The target is an Spx/MgsR family transcriptional regulator from Gammaproteobacteria: MIKLYGIKNCDTVRKARKWLEQKGIEHTFTDYRDEPLSKSELNGWYDAVGDKLLNKRSTTWKQLSDAERSADSKDAIVGLLAQHPTLIKRPVLVKADTVHVGFSDKDYQQFF

The starting binder is a nanobody: EVQLVESGGGLVQAGGSLRLSCVASGIDIESDRLAWYRQPPGNERDWVATIEGDKIYYADSVKGRFTVSRDNAKNTLYLQMNSLEPEDTATYYCWDDFSEIWGQGTLVTVSS

Modelled complex:
Amino acid sequence: MIKLYGIKNCDTVRKARKWLEQKGIEHTFTDYRDEPLSKSELNGWYDAVGDKLLNKRSTTWKQLSDAERSADSKDAIVGLLAQHPTLIKRPVLVKADTVHVGFSDKDYQQFF
Amino acid sequence: EVQLVESGGGLVQAGGSLRLSCVASGIDIESDRLAWYRQPPGNERDWVATIEGDKIYYADSVKGRFTVSRDNAKNTLYLQMNSLEPEDTATYYCWDDFSEIWGQGTLVTVSS
């Protein structure tokens, strides 16, 4: 089962969903504003992709204190992601044991 | 399709005021997370302010001088800038945190 996560009206998320639909690839989509991610899921994703999971483009990132932005431990980063969903880089593609963040046609062609 | 169009920039003397507008389409600004950023010449984009629902956040450098508001009927976000200083000179951008779409920017020049 292919699982895609993100924020529904994000332009990049819409591109990823359209790509999967056009290829006839069955998948589920979760908007993590509506269905919050567990720390267990976030820990697993962080283990797979590391700091790439952190969305520094978010206004939330800009609003954080200097101490919060300086956090570099897994626990601190995962805590921020759980508290602030816009800090999670999107979309997140989960295919079997593989986790991928972001979308490009080239990357997705390599996974399918 | 999300589109953000800024206007209202121009040349103003120090101590003066300007009001910027950001007309949005493809989203409902009342239920979105929107922000103003600015890019001083030769520098990176800096966060200025965020509005989400009834909550408004400001960067320390603009608190007390800048005010964010919106007109839901016109789907328009405003930035009222008072007591302008030369260091406020920048291209001002509207950003939608959910869709991750920028506007084209509007230039504000503050002369001494």
């Amino acid at each position: 089962m292919i699982k895609l996560y993100g924020i529904k009206n994000c332009d990049t998320v819409r591109k990823a969903r359209k790509w999967l639909e056009q290829k006839g690839i069955e998948h589920t989509f979760t908007d993590y504003r509506d269905e919050p991610l567990s720390k267990s899921e976030l820990n697993g994703w962080y283990d797979a992709v590391g700091d790439k999971l952190l969305n520094k483009r978010s206004t939330t990132w800009k609003q954080l204190s200097d101490a919060e932005r300086s956090a570099d431990s897994k626990d601190a980063i995962v805590g921020l992601l759980a508290q602030h969903p816009t800090l999670i880089k999107r979309p997140v593609l989960v295919k079997a044991d593989t986790v991928h963040v972001g979308f490009s046609d080239k990357d997705y062609q390599q996974f399918f | 399709e999300v589109q953000l169009v800024e206007s209202g920039g121009g040349l103003v003397q120090a101590g003066g005021s300007l009001r910027l507008s950001c007309v949005a389409s493809g989203i409902d600004i009342e239920s979105d997370r929107l922000a103003w950023y600015r890019q001083p010449p030769g520098n990176e984009r800096d966060w200025v302010a965020t509005i989400e629902g009834d909550k408004i956040y400001y960067a320390d450098s603009v608190k007390g001088r800048f005010t964010v508001s919106r007109d839901n009927a016109k789907n328009t976000l405003y930035l009222q800038m008072n007591s302008l200083e030369p260091e406020d000179t920048a291209t001002y951008y509207c950003w939608d945190d959910f869709s991750e779409i920028w506007g084209q920017g509007t230039l504000v020049t503050v002369s001494s």

The site combines target loop residues, including I7, N9, R33, S58 and R90, with helical residues, including D11, T59, K62, Q63 and T86. The binder's CDR3 lies against target D11, S58 and R90, while CDR1, CDR2 and the framework meet the stretch from T59 to Q63. Both chains are numbered sequentially, without a standard antibody scheme.

Every structure and binding outcome described here is computed, not measured. Each variant is built on and compared with the best design so far, called the reference.

## Variant 1: T50Q/W95Y

Binder T50, in CDR2, hydrogen-bonds to target Q63, and W95, in CDR3, rests against target R57. Changing them together gives a far poorer predicted binder, with no reliable docked structure. The longer glutamine may fit badly, or tyrosine may not replace the broad indole ring, but the effects cannot be separated.

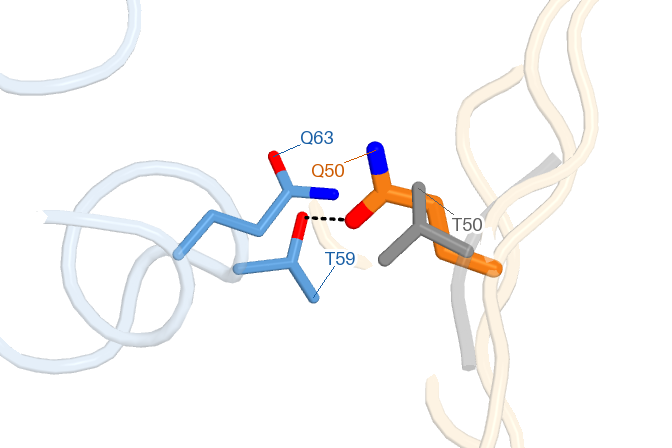
T50Q near target T59 and Q63, with the old side chain gray, the new one orange and target residues blue. Each close-up shows one of several predicted models, with close polar atoms joined by dashes; the text goes by what most predictions agree on, which may be fewer bonds.

## Variant 2: I27F

I27, in CDR1, only grazes target N9. With phenylalanine here, the binder underperforms in silico and cannot be placed confidently on the target. The bulky ring may disturb the loop, though there are no contacts to confirm this.

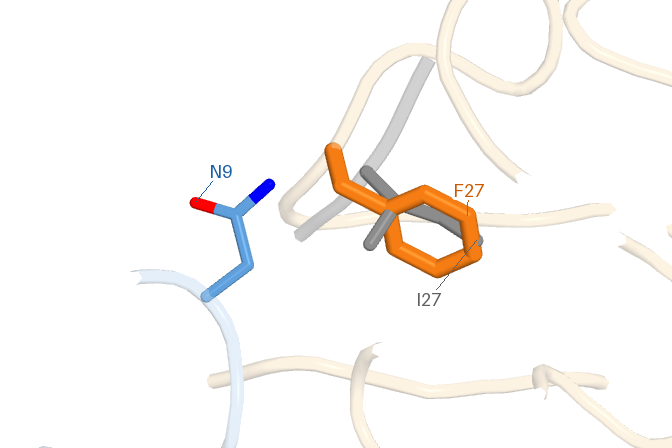
I27F near target N9.

## Variant 3: T50S/F98D

T50 again supplies the hydrogen bond to target Q63. F98, in CDR3, lies against target I7, R33 and T86, and its backbone bonds to R90. The double change is predicted to be helpful and becomes the reference.

S50 keeps the Q63 bond. D98 gives up T86 but retains the other contacts and forms a salt bridge with target R33, as does binder E52. Binder Y37 gains a hydrogen bond to target T59, while W95 leaves target R57. Acidic partners plausibly suit the arginine better than a ring does, although this variant cannot apportion the credit.

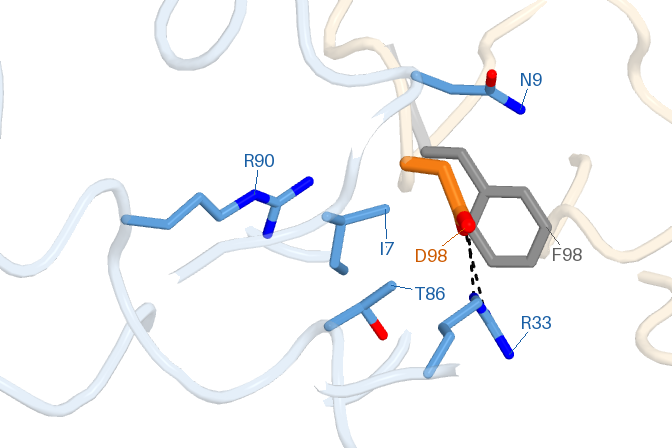
F98D among target I7, N9, R33, T86 and R90.

## Variant 4: I29D

I29, in CDR1, has no lasting contact with the target. The aspartate variant is more likely to bind, by the model, and is carried forward.

D29 makes no steady contact either, but its neighbors rearrange. The backbone of binder G26 now bonds to target N9, replacing bonds from D28 and D32. Binder D28 instead packs against N9 and forms a salt bridge with target R33. The benefit therefore seems indirect, arising from a repositioned loop.

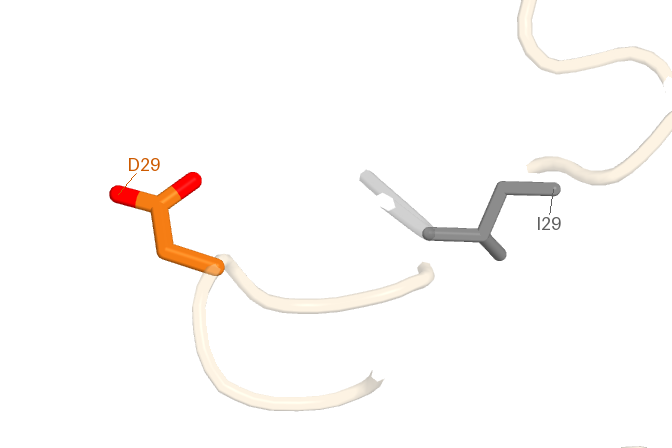
I29D, with the old binder laid onto the new pose and no target residue close enough to draw.

## Variant 5: S50T

S50 hydrogen-bonds to target Q63. Restoring threonine makes the binder much less likely to bind, by the model, and no dependable pose emerges. Threonine made the same bond in the starting design, so its extra methyl group may be a problem only in the present arrangement.

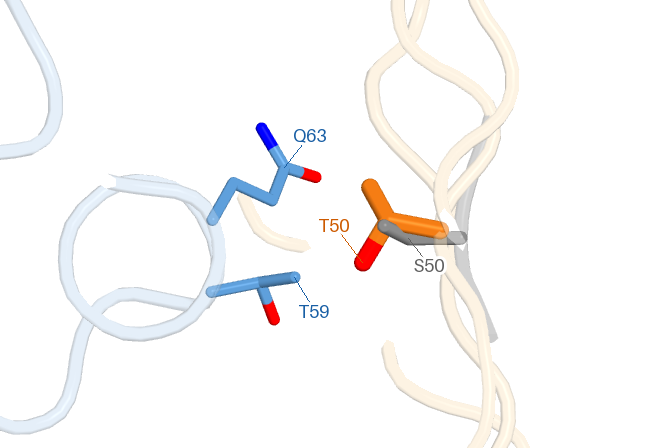
S50T near target T59 and Q63, with the variant laid onto the earlier design's pose.

## Variant 6: A35G

A35, at the end of CDR1, sets its methyl group against target T59. Removing that group is predicted to be harmful. G35 loses the contact, and a new hydrogen bond from binder D28 to target N9 does not compensate. Glycine may leave a gap or loosen the backbone.

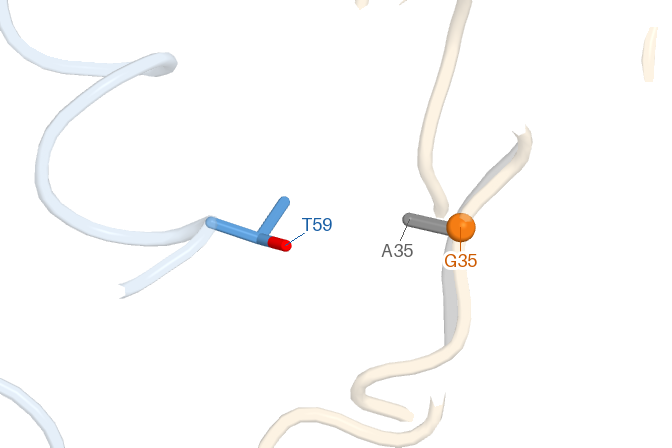
A35G beside target T59.

## Variant 7: I101T

I101, in CDR3, leans on target D11. The threonine variant performs about equally in silico, and the reference stays. T101 has no steady target contact, suggesting that this packing contributes little.

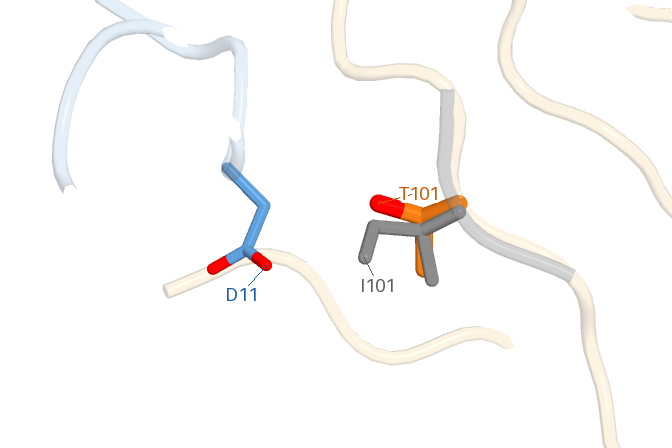
I101T beside target D11.

## Variant 8: Y57T

Y57, in CDR2, packs against target Q63. Substituting threonine yields a much poorer predicted binder. T57 still touches Q63, but binder G26 and D28 lose their hold on target N9 and R33. The broad ring may help set the angle of the whole binder, which would explain these distant losses.

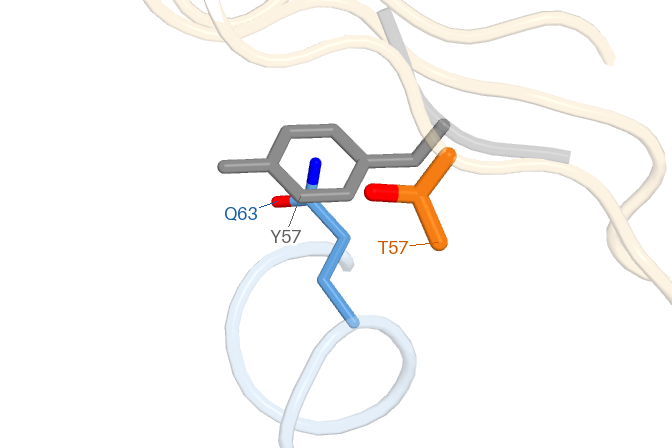
Y57T beside target Q63.

## Variant 9: A35T

This change enlarges the alanine that touches target T59. The variant underperforms by a wide margin in silico. T35 keeps the packing and adds a hydrogen bond to T59, yet the G26 and D28 contacts with target N9 and R33 disappear. The branched side chain probably shifts the binder. Taken with A35G, this suggests that alanine is the best-fitting size.

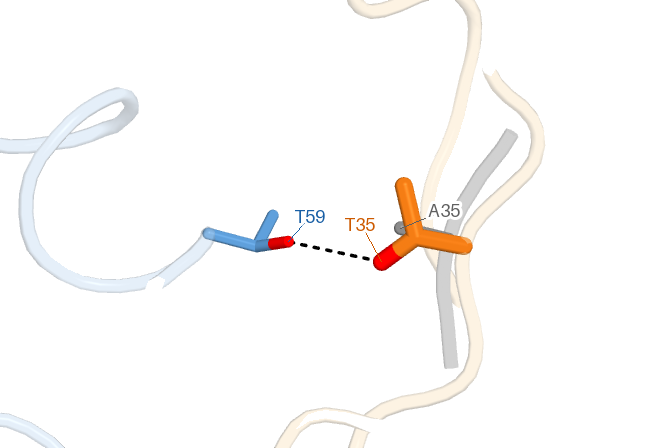
A35T beside target T59.

## Variant 10: G26M/S99T

Both original residues act through their backbones: G26, in CDR1, bonds to target N9, and S99, in CDR3, to the backbone of target D11. The pair of changes is predicted to be very harmful.

M26 loses the N9 bond, while T99 keeps the D11 bond and presses against N9. Binder D28 loses its salt bridge to target R33, and E30 no longer packs there. Either change could be displacing CDR1.

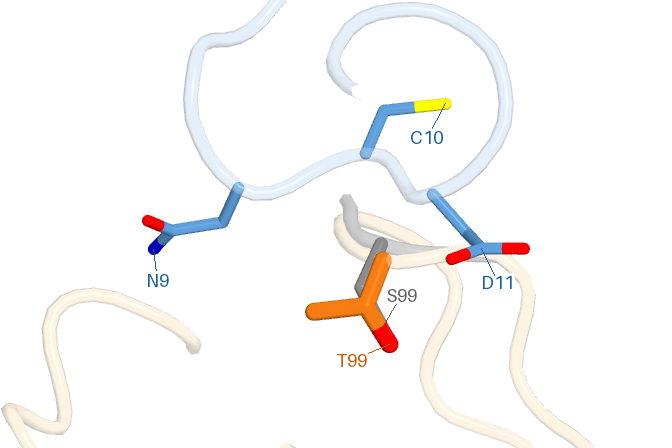
S99T near target N9, C10 and D11.

## Variant 11: S99Y

Here S99, the backbone partner of target D11, changes alone. The result is far less likely to bind, by the model. Y99 preserves that bond and packs against target N9, but binder G26 and D28 lose N9, and the D28 salt bridge breaks. The ring seems to compete with CDR1 for space.

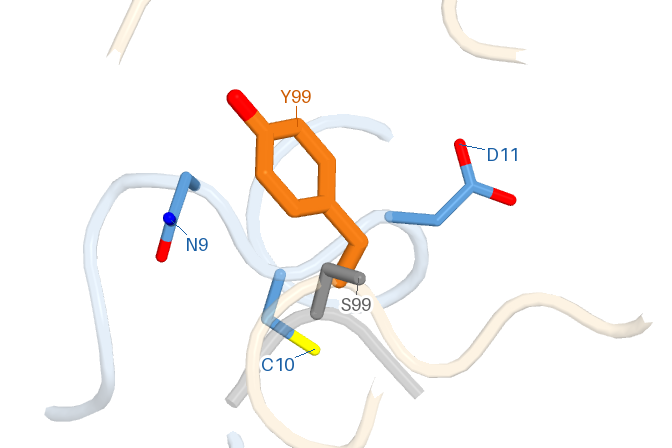
S99Y near target N9, C10 and D11.

## Variant 12: G26A

This change adds just a methyl group to the glycine whose backbone bonds to target N9. The variant is a markedly poorer predicted binder. A26 loses the bond, and binder D28 and E30 lose contacts with target R33. The loop may need a backbone conformation that glycine adopts most easily, which would also fit the variant containing G26M.

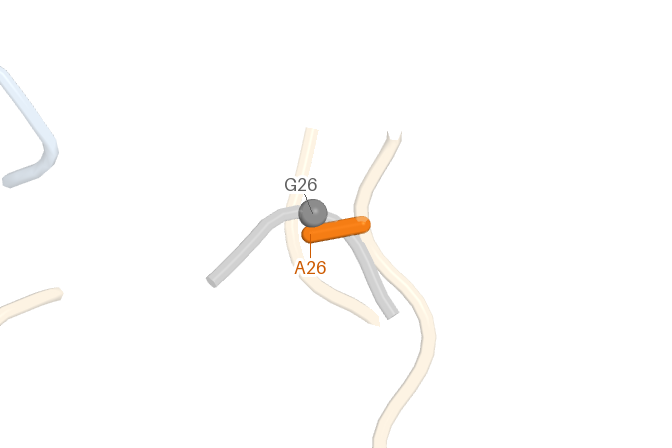
G26A, with no target residue close enough to draw.

## Variant 13: D97E

D97, in CDR3, nestles among target S58, T59 and T86. It hydrogen-bonds to S58, T60, T86 and the T59 backbone, and its own backbone bonds to R90. The glutamate variant outperforms the reference in silico and replaces it.

E97 retains the packing and the R90 bond. It gives up the S58 and T86 hydrogen bonds but engages both the side chains and backbones of T59 and T60. The extra methylene probably brings the carboxylate closer to the start of this helix, where backbone NH groups welcome a negative charge. Binder E100 also trades a bond to target N55 for one to T12, and A35 loses its T59 contact.

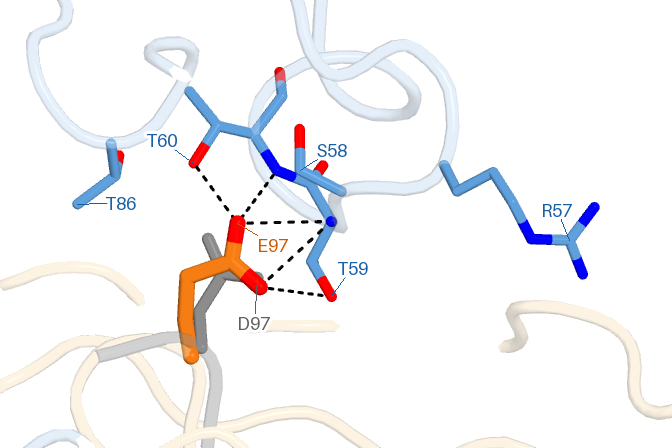
D97E among target R57, S58, T59, T60 and T86.

## Variant 14: I27V

I27 makes only glancing contact with target N9. Shortening it to valine is predicted to be harmless but brings no gain, so isoleucine stays. V27 has no steady target contact. This position seems to tolerate a smaller side chain better than the larger phenylalanine.

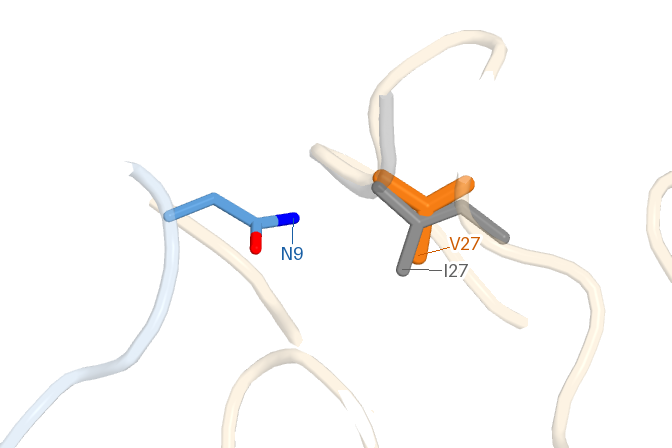
I27V near target N9.

## Variant 15: I101V

I101 still rests on target D11. With valine, predicted binding is essentially unchanged, and the reference is kept. V101 merely brushes D11, which agrees with I101T in suggesting that the contact is dispensable.

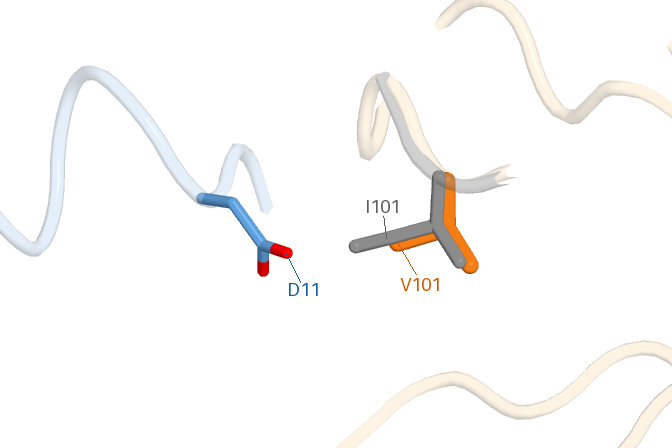
I101V beside target D11.

## Variant 16: S99V

Valine replaces the serine whose backbone pairs with target D11. This variant underperforms in silico. The backbone bond survives, but binder D28 and E30 lose contacts with target R33. Every variant with a larger residue at 99 breaks the D28 salt bridge, so serine's small size probably leaves room for CDR1 to settle.

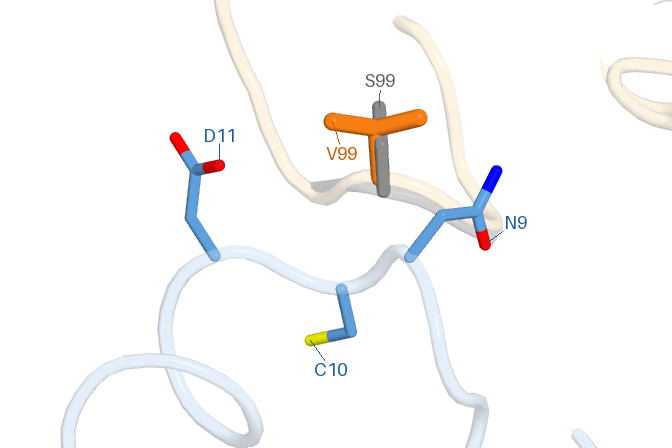
S99V near target N9, C10 and D11.

## The final design

The best design is variant 13, which carries I29D/T50S/D97E/F98D. It is a far better predicted binder than the starting nanobody, and its interface is modelled with confidence.

Its sequence is: EVQLVESGGGLVQAGGSLRLSCVASGIDDESDRLAWYRQPPGNERDWVASIEGDKIYYADSVKGRFTVSRDNAKNTLYLQMNSLEPEDTATYYCWDEDSEIWGQGTLVTVSS

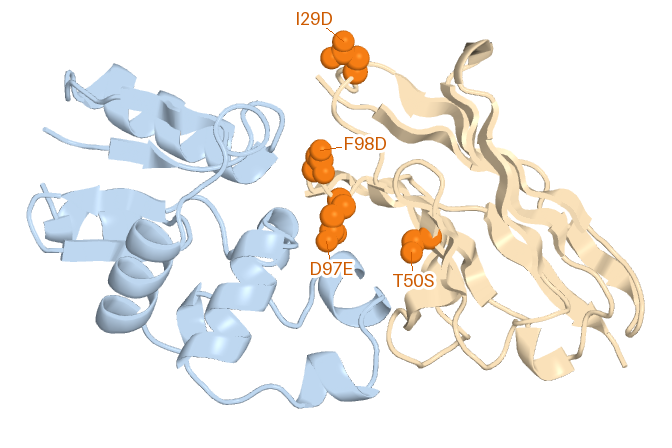
The final complex, with the target pale blue, the binder pale orange and side chains that differ from the start as orange spheres.

## What this target wants

The predictions favor acidic side chains facing the target's arginines: binder D28, E30 and D98 pair with target R33, and E100 with R90. They also favor glutamate at binder position 97, reaching target T59 and T60, and aspartate at 29, apparently to arrange CDR1. Along the target's T59–Q63 helix, the preferred combination is a small serine at binder position 50 and a broad tyrosine at 57, supported by Y37, W47 and W95.

The predictions argue against added bulk at binder G26, I27, A35, S50 and S99, and against trimming A35 or Y57. Positions 27 and 101 tolerate modestly smaller residues. Above all, avoid changes that pull CDR1 away from target N9 and R33, since a new local contact does not make up for that loss in these models.